# Side-chain replacements in a minibinder against a BLOC-1-related complex subunit 6 protein

A lone phenylalanine is the only aromatic residue in this target site, a largely helical surface rich in leucine and dotted with charges. The target is the BLOC-1-related complex subunit 6 C-terminal helix domain-containing protein from Schistosomatidae, possibly just one domain of it.

Target sequence: MCALQLGILEELEKSAEGIANNLDSLLRSLTSTLSQMSSLTLDCTTVFSDSVDYACETIGACIKSTYVLMAKCEELSKSMSQLEPLKKEIEGLKRTLSKFEEALSTPLK

The first lead is an 81-residue minibinder with two helices: SMKEEAKRILRSIISIVKSSMKKLEEITEVSENFIEKHKDSDNGFMKKAIKRTRRLIAKFIQFYNDFKDILERLKKKLKLM

Predicted starting complex, target first:
Amino acid sequence: MCALQLGILEELEKSAEGIANNLDSLLRSLTSTLSQMSSLTLDCTTVFSDSVDYACETIGACIKSTYVLMAKCEELSKSMSQLEPLKKEIEGLKRTLSKFEEALSTPLK
Amino acid sequence: SMKEEAKRILRSIISIVKSSMKKLEEITEVSENFIEKHKDSDNGFMKKAIKRTRRLIAKFIQFYNDFKDILERLKKKLKLM
């Protein structure tokens, strides 16, 4: 094991740590978004009551819940866009691993 | 020695990759449960969220398989040392 091979391993470790940290942050954000969406009560079915005031309040709550769901869908879309940089980082990790594998199979000077 | 330091670094990377794979498994399960919970929704925005979540799951599976390949290659190199 030469200094070049050790240097490549250190690069690989740093890259893996960076990817793991970015993944953890992204997955926590996605979990929060999905949990918030799951907590929404979206009952848009017609529910008649003995009073017009209750019916109007129910329709108003349904409209507000729909706007909240729209906002959460947009948050999900932002989380999806963060996957592209992460994909590139993982591909970089694969390239670094290939460099290490090549260094192990190459005779030392 | 350099060989013992290299083994230490390899084991560290293996641990990091395993931890990342476990997190991908966990978020995939959370995502699948979300889809199952809301699969019969009539709300158009919930249907959109489910469609996007399915695409996320596909990417999580791809990342998991990438990490699995990396993990196996790292284990092989550690064993040869």

Every structure here, and every gain, loss or tie, comes from computation rather than measurement. Each mutant is built on the current lead and compared with it, and all replacements are in the binder.

## F45->D and L56->K

In helix 2, F45 rests against target T66, L69 and M70, while L56 meets target L76, M80 and L83. The mutant is predicted to bind far worse and cannot be placed reliably. Charges probably suit these greasy patches poorly, though neither replacement is tested alone.

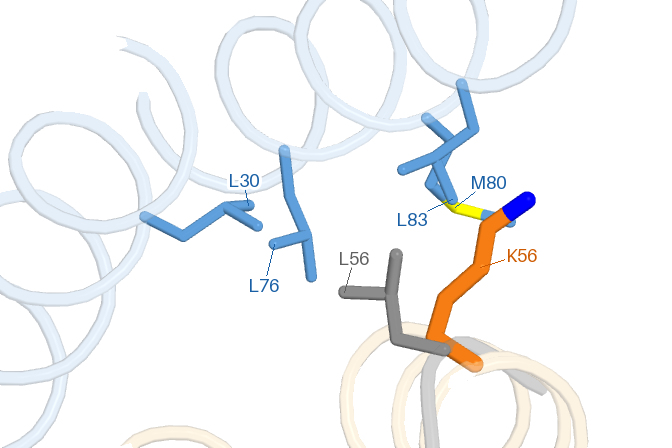
L56->K laid onto the earlier design's pose, with the old side chain gray, the new one orange, and target L30, L76, M80 and L83 blue. Each close-up shows one of several predicted models, with close polar atoms joined by dashes; the description keeps to bonds found in a majority of the models.

## A49->M

A49 in helix 2 grazes target M37, C73 and L76. With methionine, the modelled interaction gets much weaker. No dependable pose emerges, perhaps because the space is too tight for a long side chain.

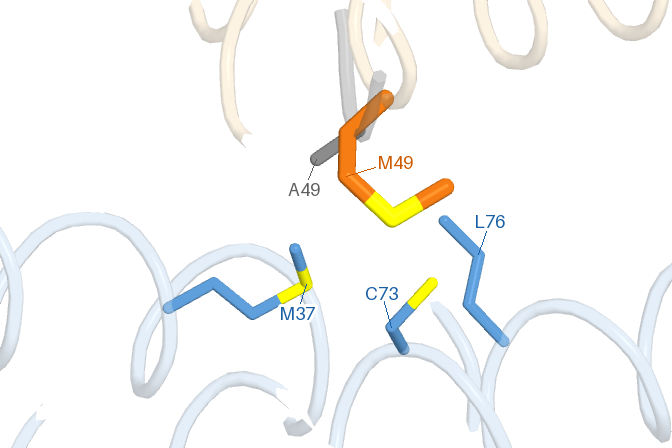
A49->M beside target M37, C73 and L76.

## N43->V

N43, in the loop between the binder's helices, lightly brushes target L42 and L69. Valine underperforms in silico, and its contacts are uncertain. The loop may need asparagine's hydrogen bonding or backbone preferences.

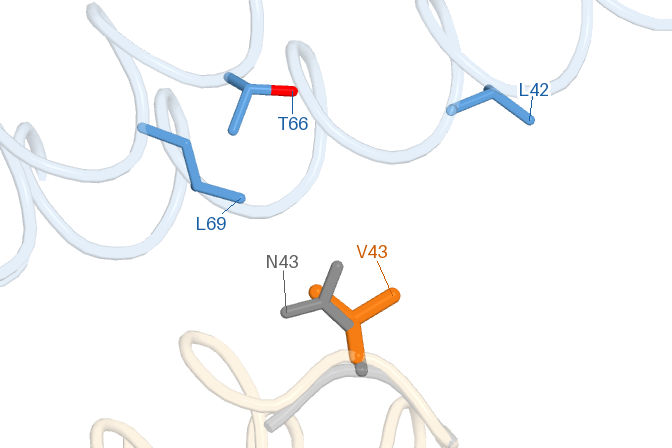
N43->V near target L42, T66 and L69.

## S31->L and F34->R

In helix 1, S31 just reaches target L34, and F34 covers target L34 and M37. The pair is predicted to diminish binding sharply, leaving no trustworthy pose. Arginine may be a poor partner for this nonpolar patch, or leucine may crowd it.

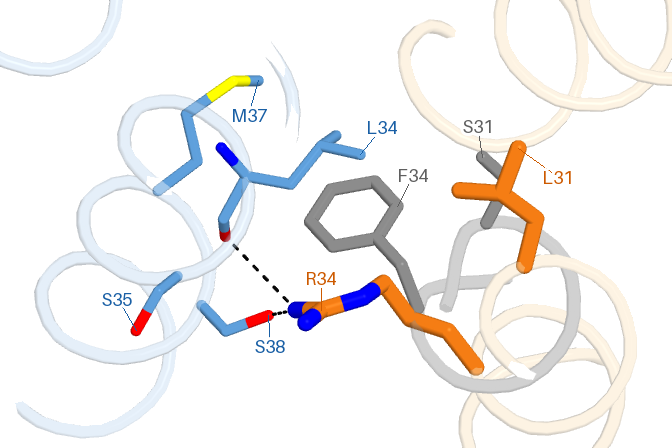
S31->L and F34->R with target L34, S35, M37 and S38.

## K37->E

K37 in helix 1 donates a hydrogen bond to the backbone of target S38. The mutant is predicted to bind worse. Its placement is unclear, but glutamate cannot donate that bond, which may explain the loss.

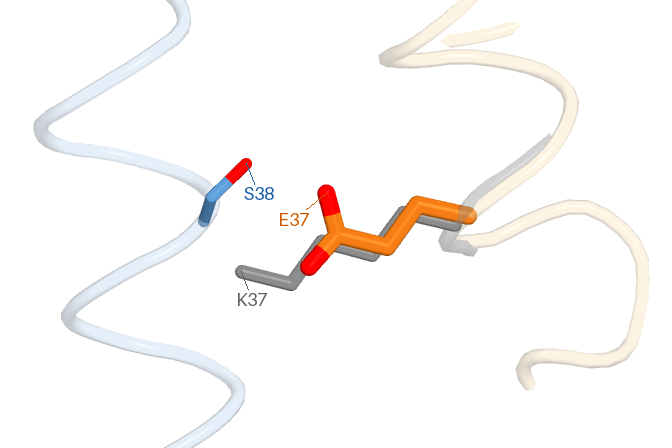
K37->E next to target S38.

## F34->T and K37->E

F34 lies against target L34 and M37, and K37 bonds to the backbone of target S38. Replacing both makes the modelled interaction far weaker, with no settled pose. The drop exceeds that of K37->E alone, suggesting that the aromatic ring matters.

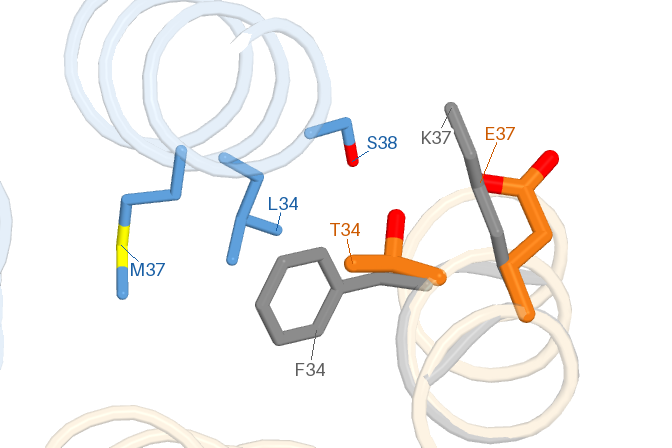
F34->T and K37->E laid onto the earlier design's pose, with target L34, M37 and S38.

## I13->V

I13 in helix 1 contacts target L12 and E13. Valine is predicted to bind better, and this mutant becomes the current lead. The shorter side chain keeps the same partners, so the contacts do not explain the gain.

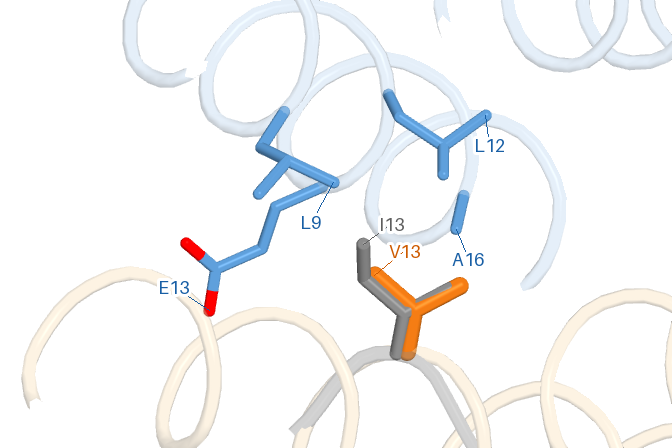
I13->V among target L9, L12, E13 and A16.

## A6->M

A6 in helix 1 touches target M1. Predicted binding is essentially unchanged with methionine, so alanine stays. M6 reaches target Q5, L6, L9 and F100, and binder L10 also meets F100, while binder M81 loses target M1. The wider contact apparently brings no net benefit.

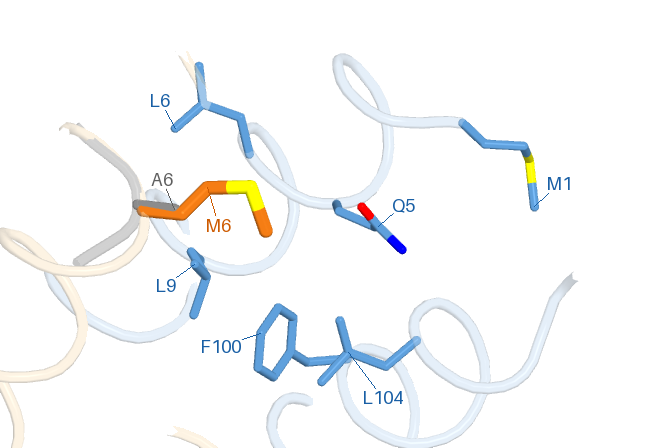
A6->M with target M1, Q5, L6, L9 and F100.

## I70->L

I70 in helix 2 nestles against target L93, K94 and L97. Leucine underperforms in silico and yields no reliable pose. Since the two side chains are isomers, shape probably matters here.

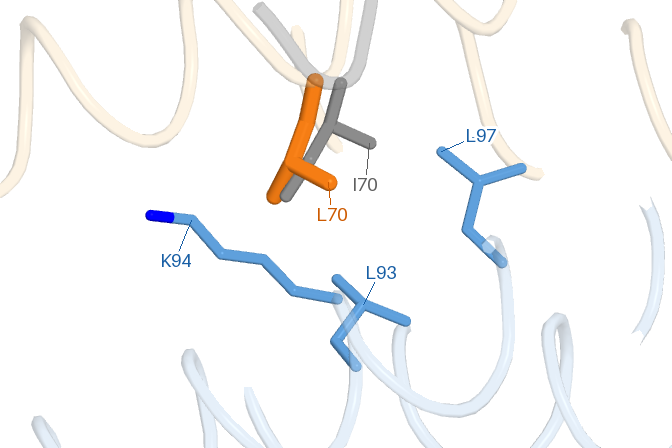
I70->L against target L93, K94 and L97.

## A49->S and K59->R

In the current lead's helix 2, A49 contacts target M37 and K59 leans on target L83. The modelled interaction gets weaker, and the new contacts are unresolved. Either a hydroxyl or a broad guanidinium group could disturb these nonpolar contacts.

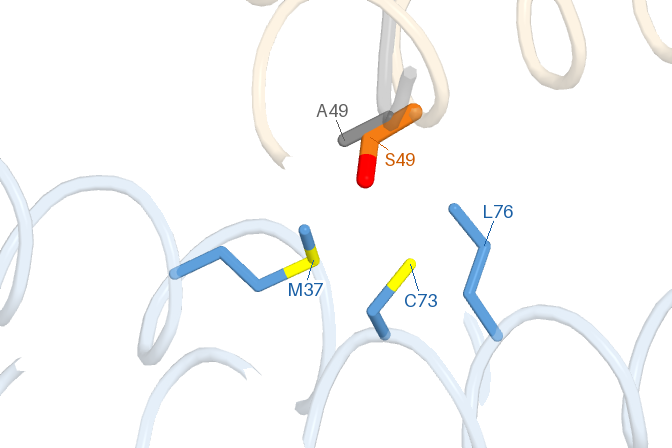
A49->S beside target M37, C73 and L76.

## L10->F

L10 in helix 1 sits against target L9. Phenylalanine is predicted to diminish binding. The pose is uncertain, but the rigid ring may be too bulky for this spot.

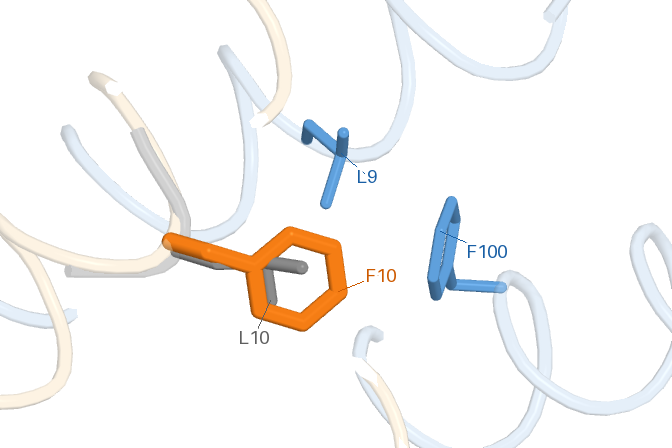
L10->F near target L9 and F100.

## I27->A and Q62->E

I27 in helix 1 touches target L27, while Q62 in helix 2 has no lasting target partner. The mutant is predicted to bind far better and becomes the current lead.

A27 retains the contact, and E62 forms a salt bridge with target K87. Binder K23, L24 and V30 gain packing against target D24, L27 and T31 respectively, while binder R52 and L56 lose some. The new charge pair may help, as may a closer seating of helix 1, but neither replacement can be credited alone.

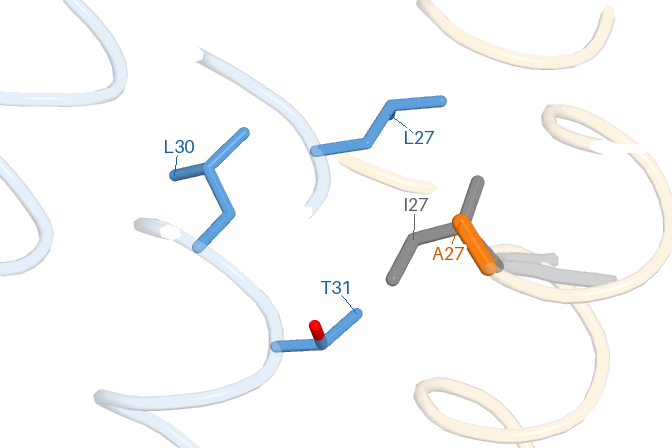
I27->A with target L27, L30 and T31.

## L74->R

L74 in helix 2 makes only glancing contact with target L12 and L97. Arginine underperforms severely in silico, with no credible placement. It probably brings charge into a nonpolar space, and could also disturb the binder's own core.

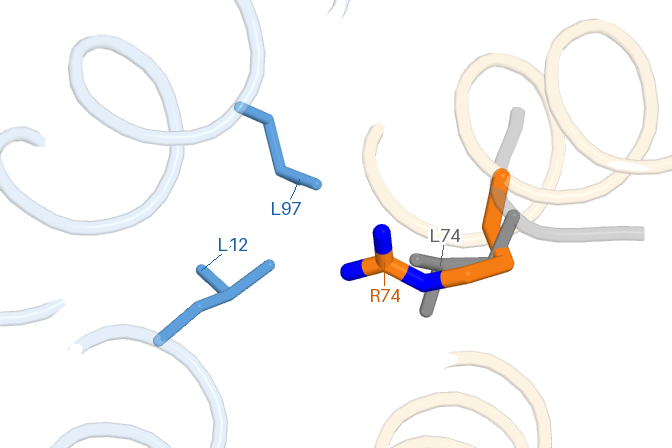
L74->R near target L12 and L97.

## A27->H and F45->I

A27 meets target L27, and F45 spans target T66, L69 and M70. This mutant is predicted to bind worse. H27 adds a hydrogen bond to target T31, but I45 loses target T66. Elsewhere, binder R52 and L56 gain contacts while L24, V30 and T53 shed some. Lost packing may outweigh the gains, and either replacement could be responsible.

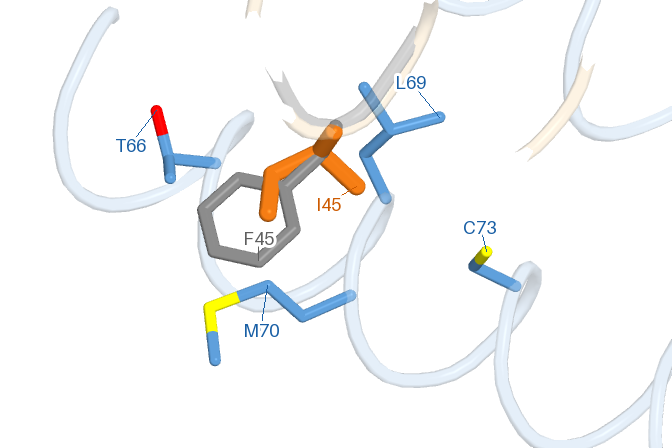
F45->I against target T66, L69, M70 and C73.

## N43->F

Loop residue N43 skims target L42, T66 and L69. With phenylalanine, the modelled interaction gets much weaker and no clear pose remains. As valine also fares poorly, the loop seems to prefer asparagine to hydrophobic side chains.

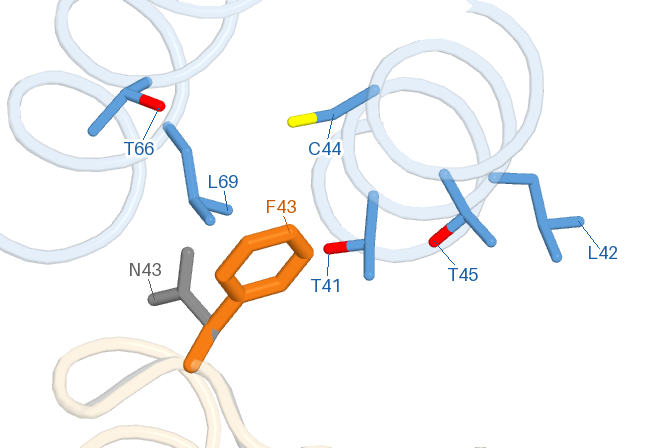
N43->F among target T41, L42, T66 and L69.

## A6->V and S20->W

In helix 1, A6 contacts target M1, and S20 lies at the edge of target A20 and L23. The pair is predicted to diminish binding greatly, leaving the pose undefined. Crowding by tryptophan is plausible, since position 6 tolerates methionine, but valine's branching could also contribute.

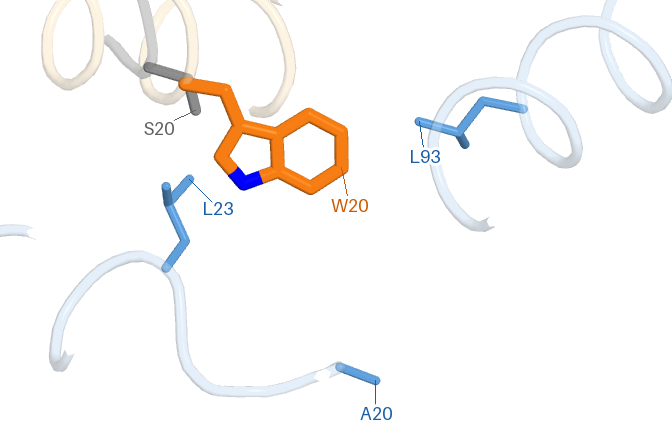
S20->W near target A20, L23 and L93.

## V30->Y and T53->M

V30 in helix 1 touches target T31, and T53 in helix 2 touches target L34. The mutant underperforms by a wide margin in silico. Both contacts persist, with Y30 adding target L34 and M53 adding target L76. Among other shifts, binder K23, L24 and M46 lose packing against target D24, L27 and L69 respectively. The extra bulk may unseat the neighbouring interface.

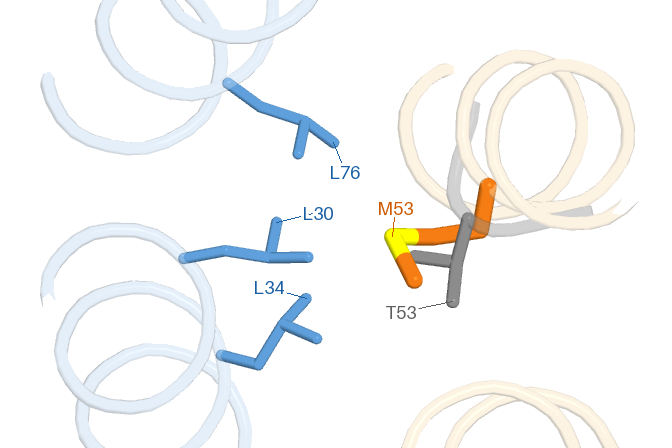
T53->M with target L30, L34 and L76.

## K77->A

K77, late in helix 2, lies along target F100, E101 and L104. Alanine is predicted to boost binding and joins the current lead.

A77 scarcely reaches the target, but binder R73 gains packing against target E101, and binder M81 against target L104. Trimming the lysine may let this end settle. The apparent costs are that binder R8 loses a salt bridge to target E13, binder L10 leaves target L9, and binder D66 nears the like-charged target E91.

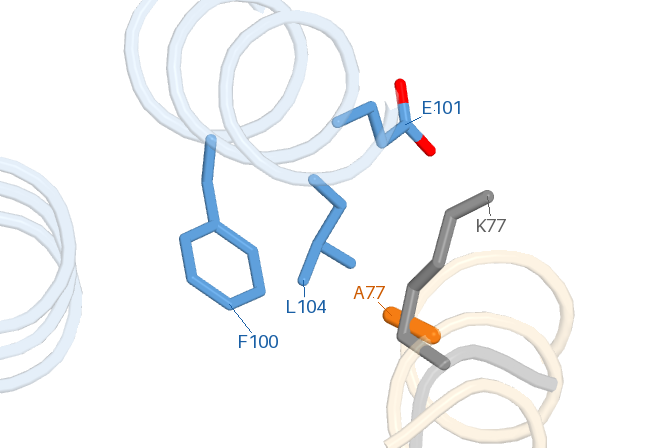
K77->A beside target F100, E101 and L104.

## A27->L

A27 in helix 1 rests on target L27. With leucine, the modelled interaction stays about level, so alanine is kept. The new side chain also reaches target L26 and L30, but binder L24 and F60 lose target L27. Gains and losses seem to cancel, which suggests that small size is not essential here.

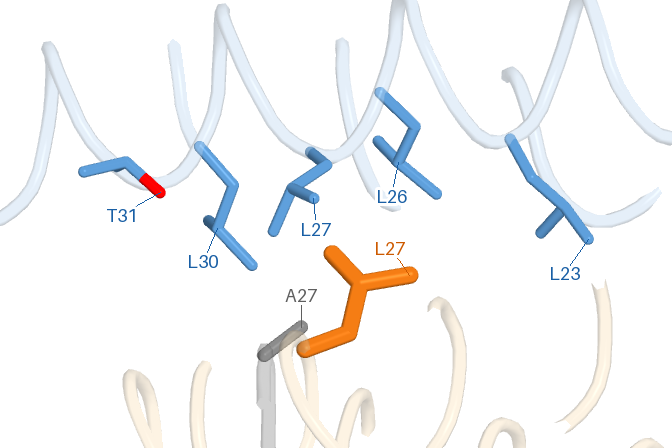
A27->L among target L23, L26, L27, L30 and T31.

## The design with I13->V, I27->A, Q62->E and K77->A

The best design overall carries these four replacements and is predicted to bind far better than the start, with a confidently modelled interface.

Final sequence: SMKEEAKRILRSVISIVKSSMKKLEEATEVSENFIEKHKDSDNGFMKKAIKRTRRLIAKFIEFYNDFKDILERLKKALKLM

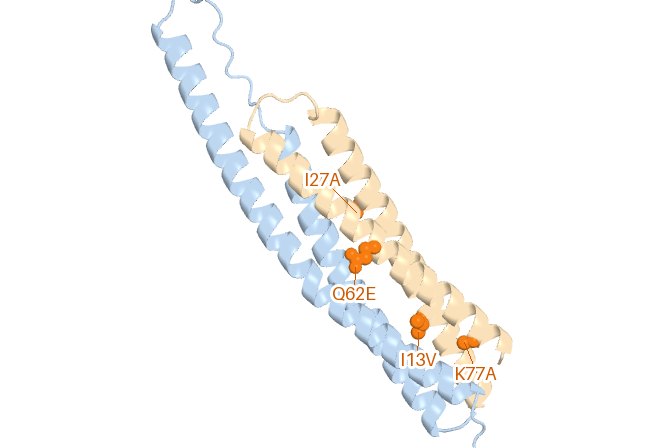
The whole final complex, with the target pale blue, the binder pale orange, and side chains that differ from the start as orange spheres.

## What this target wants from a binder

The predictions favor a long nonpolar face on the binder: aromatic F34 against target L34 and M37, F45 against target L69 and M70, L56 against target M80, and isoleucine at 70 against target L93 and L97. The evidence for F34, F45 and L56 comes from paired replacements. Binder F60, F63 and F67 extend this face but are untested.

Among polar binder residues, the models favor lysine over glutamate at 37 and asparagine at 43. Binder K23, E62, D66 and R73 pair with the opposite charges of target D24, K87, K94 and E101.

Compact side chains are preferred at binder positions 13 (valine), 49 and 77 (alanine), while 27 accepts alanine or leucine. The predictions argue against charge at binder position 74, and probably at 34, 45 and 56. They also discourage extra bulk at 10 and 49, and possibly at 20, 30 and 53. Touching more of the target does not by itself improve predicted binding.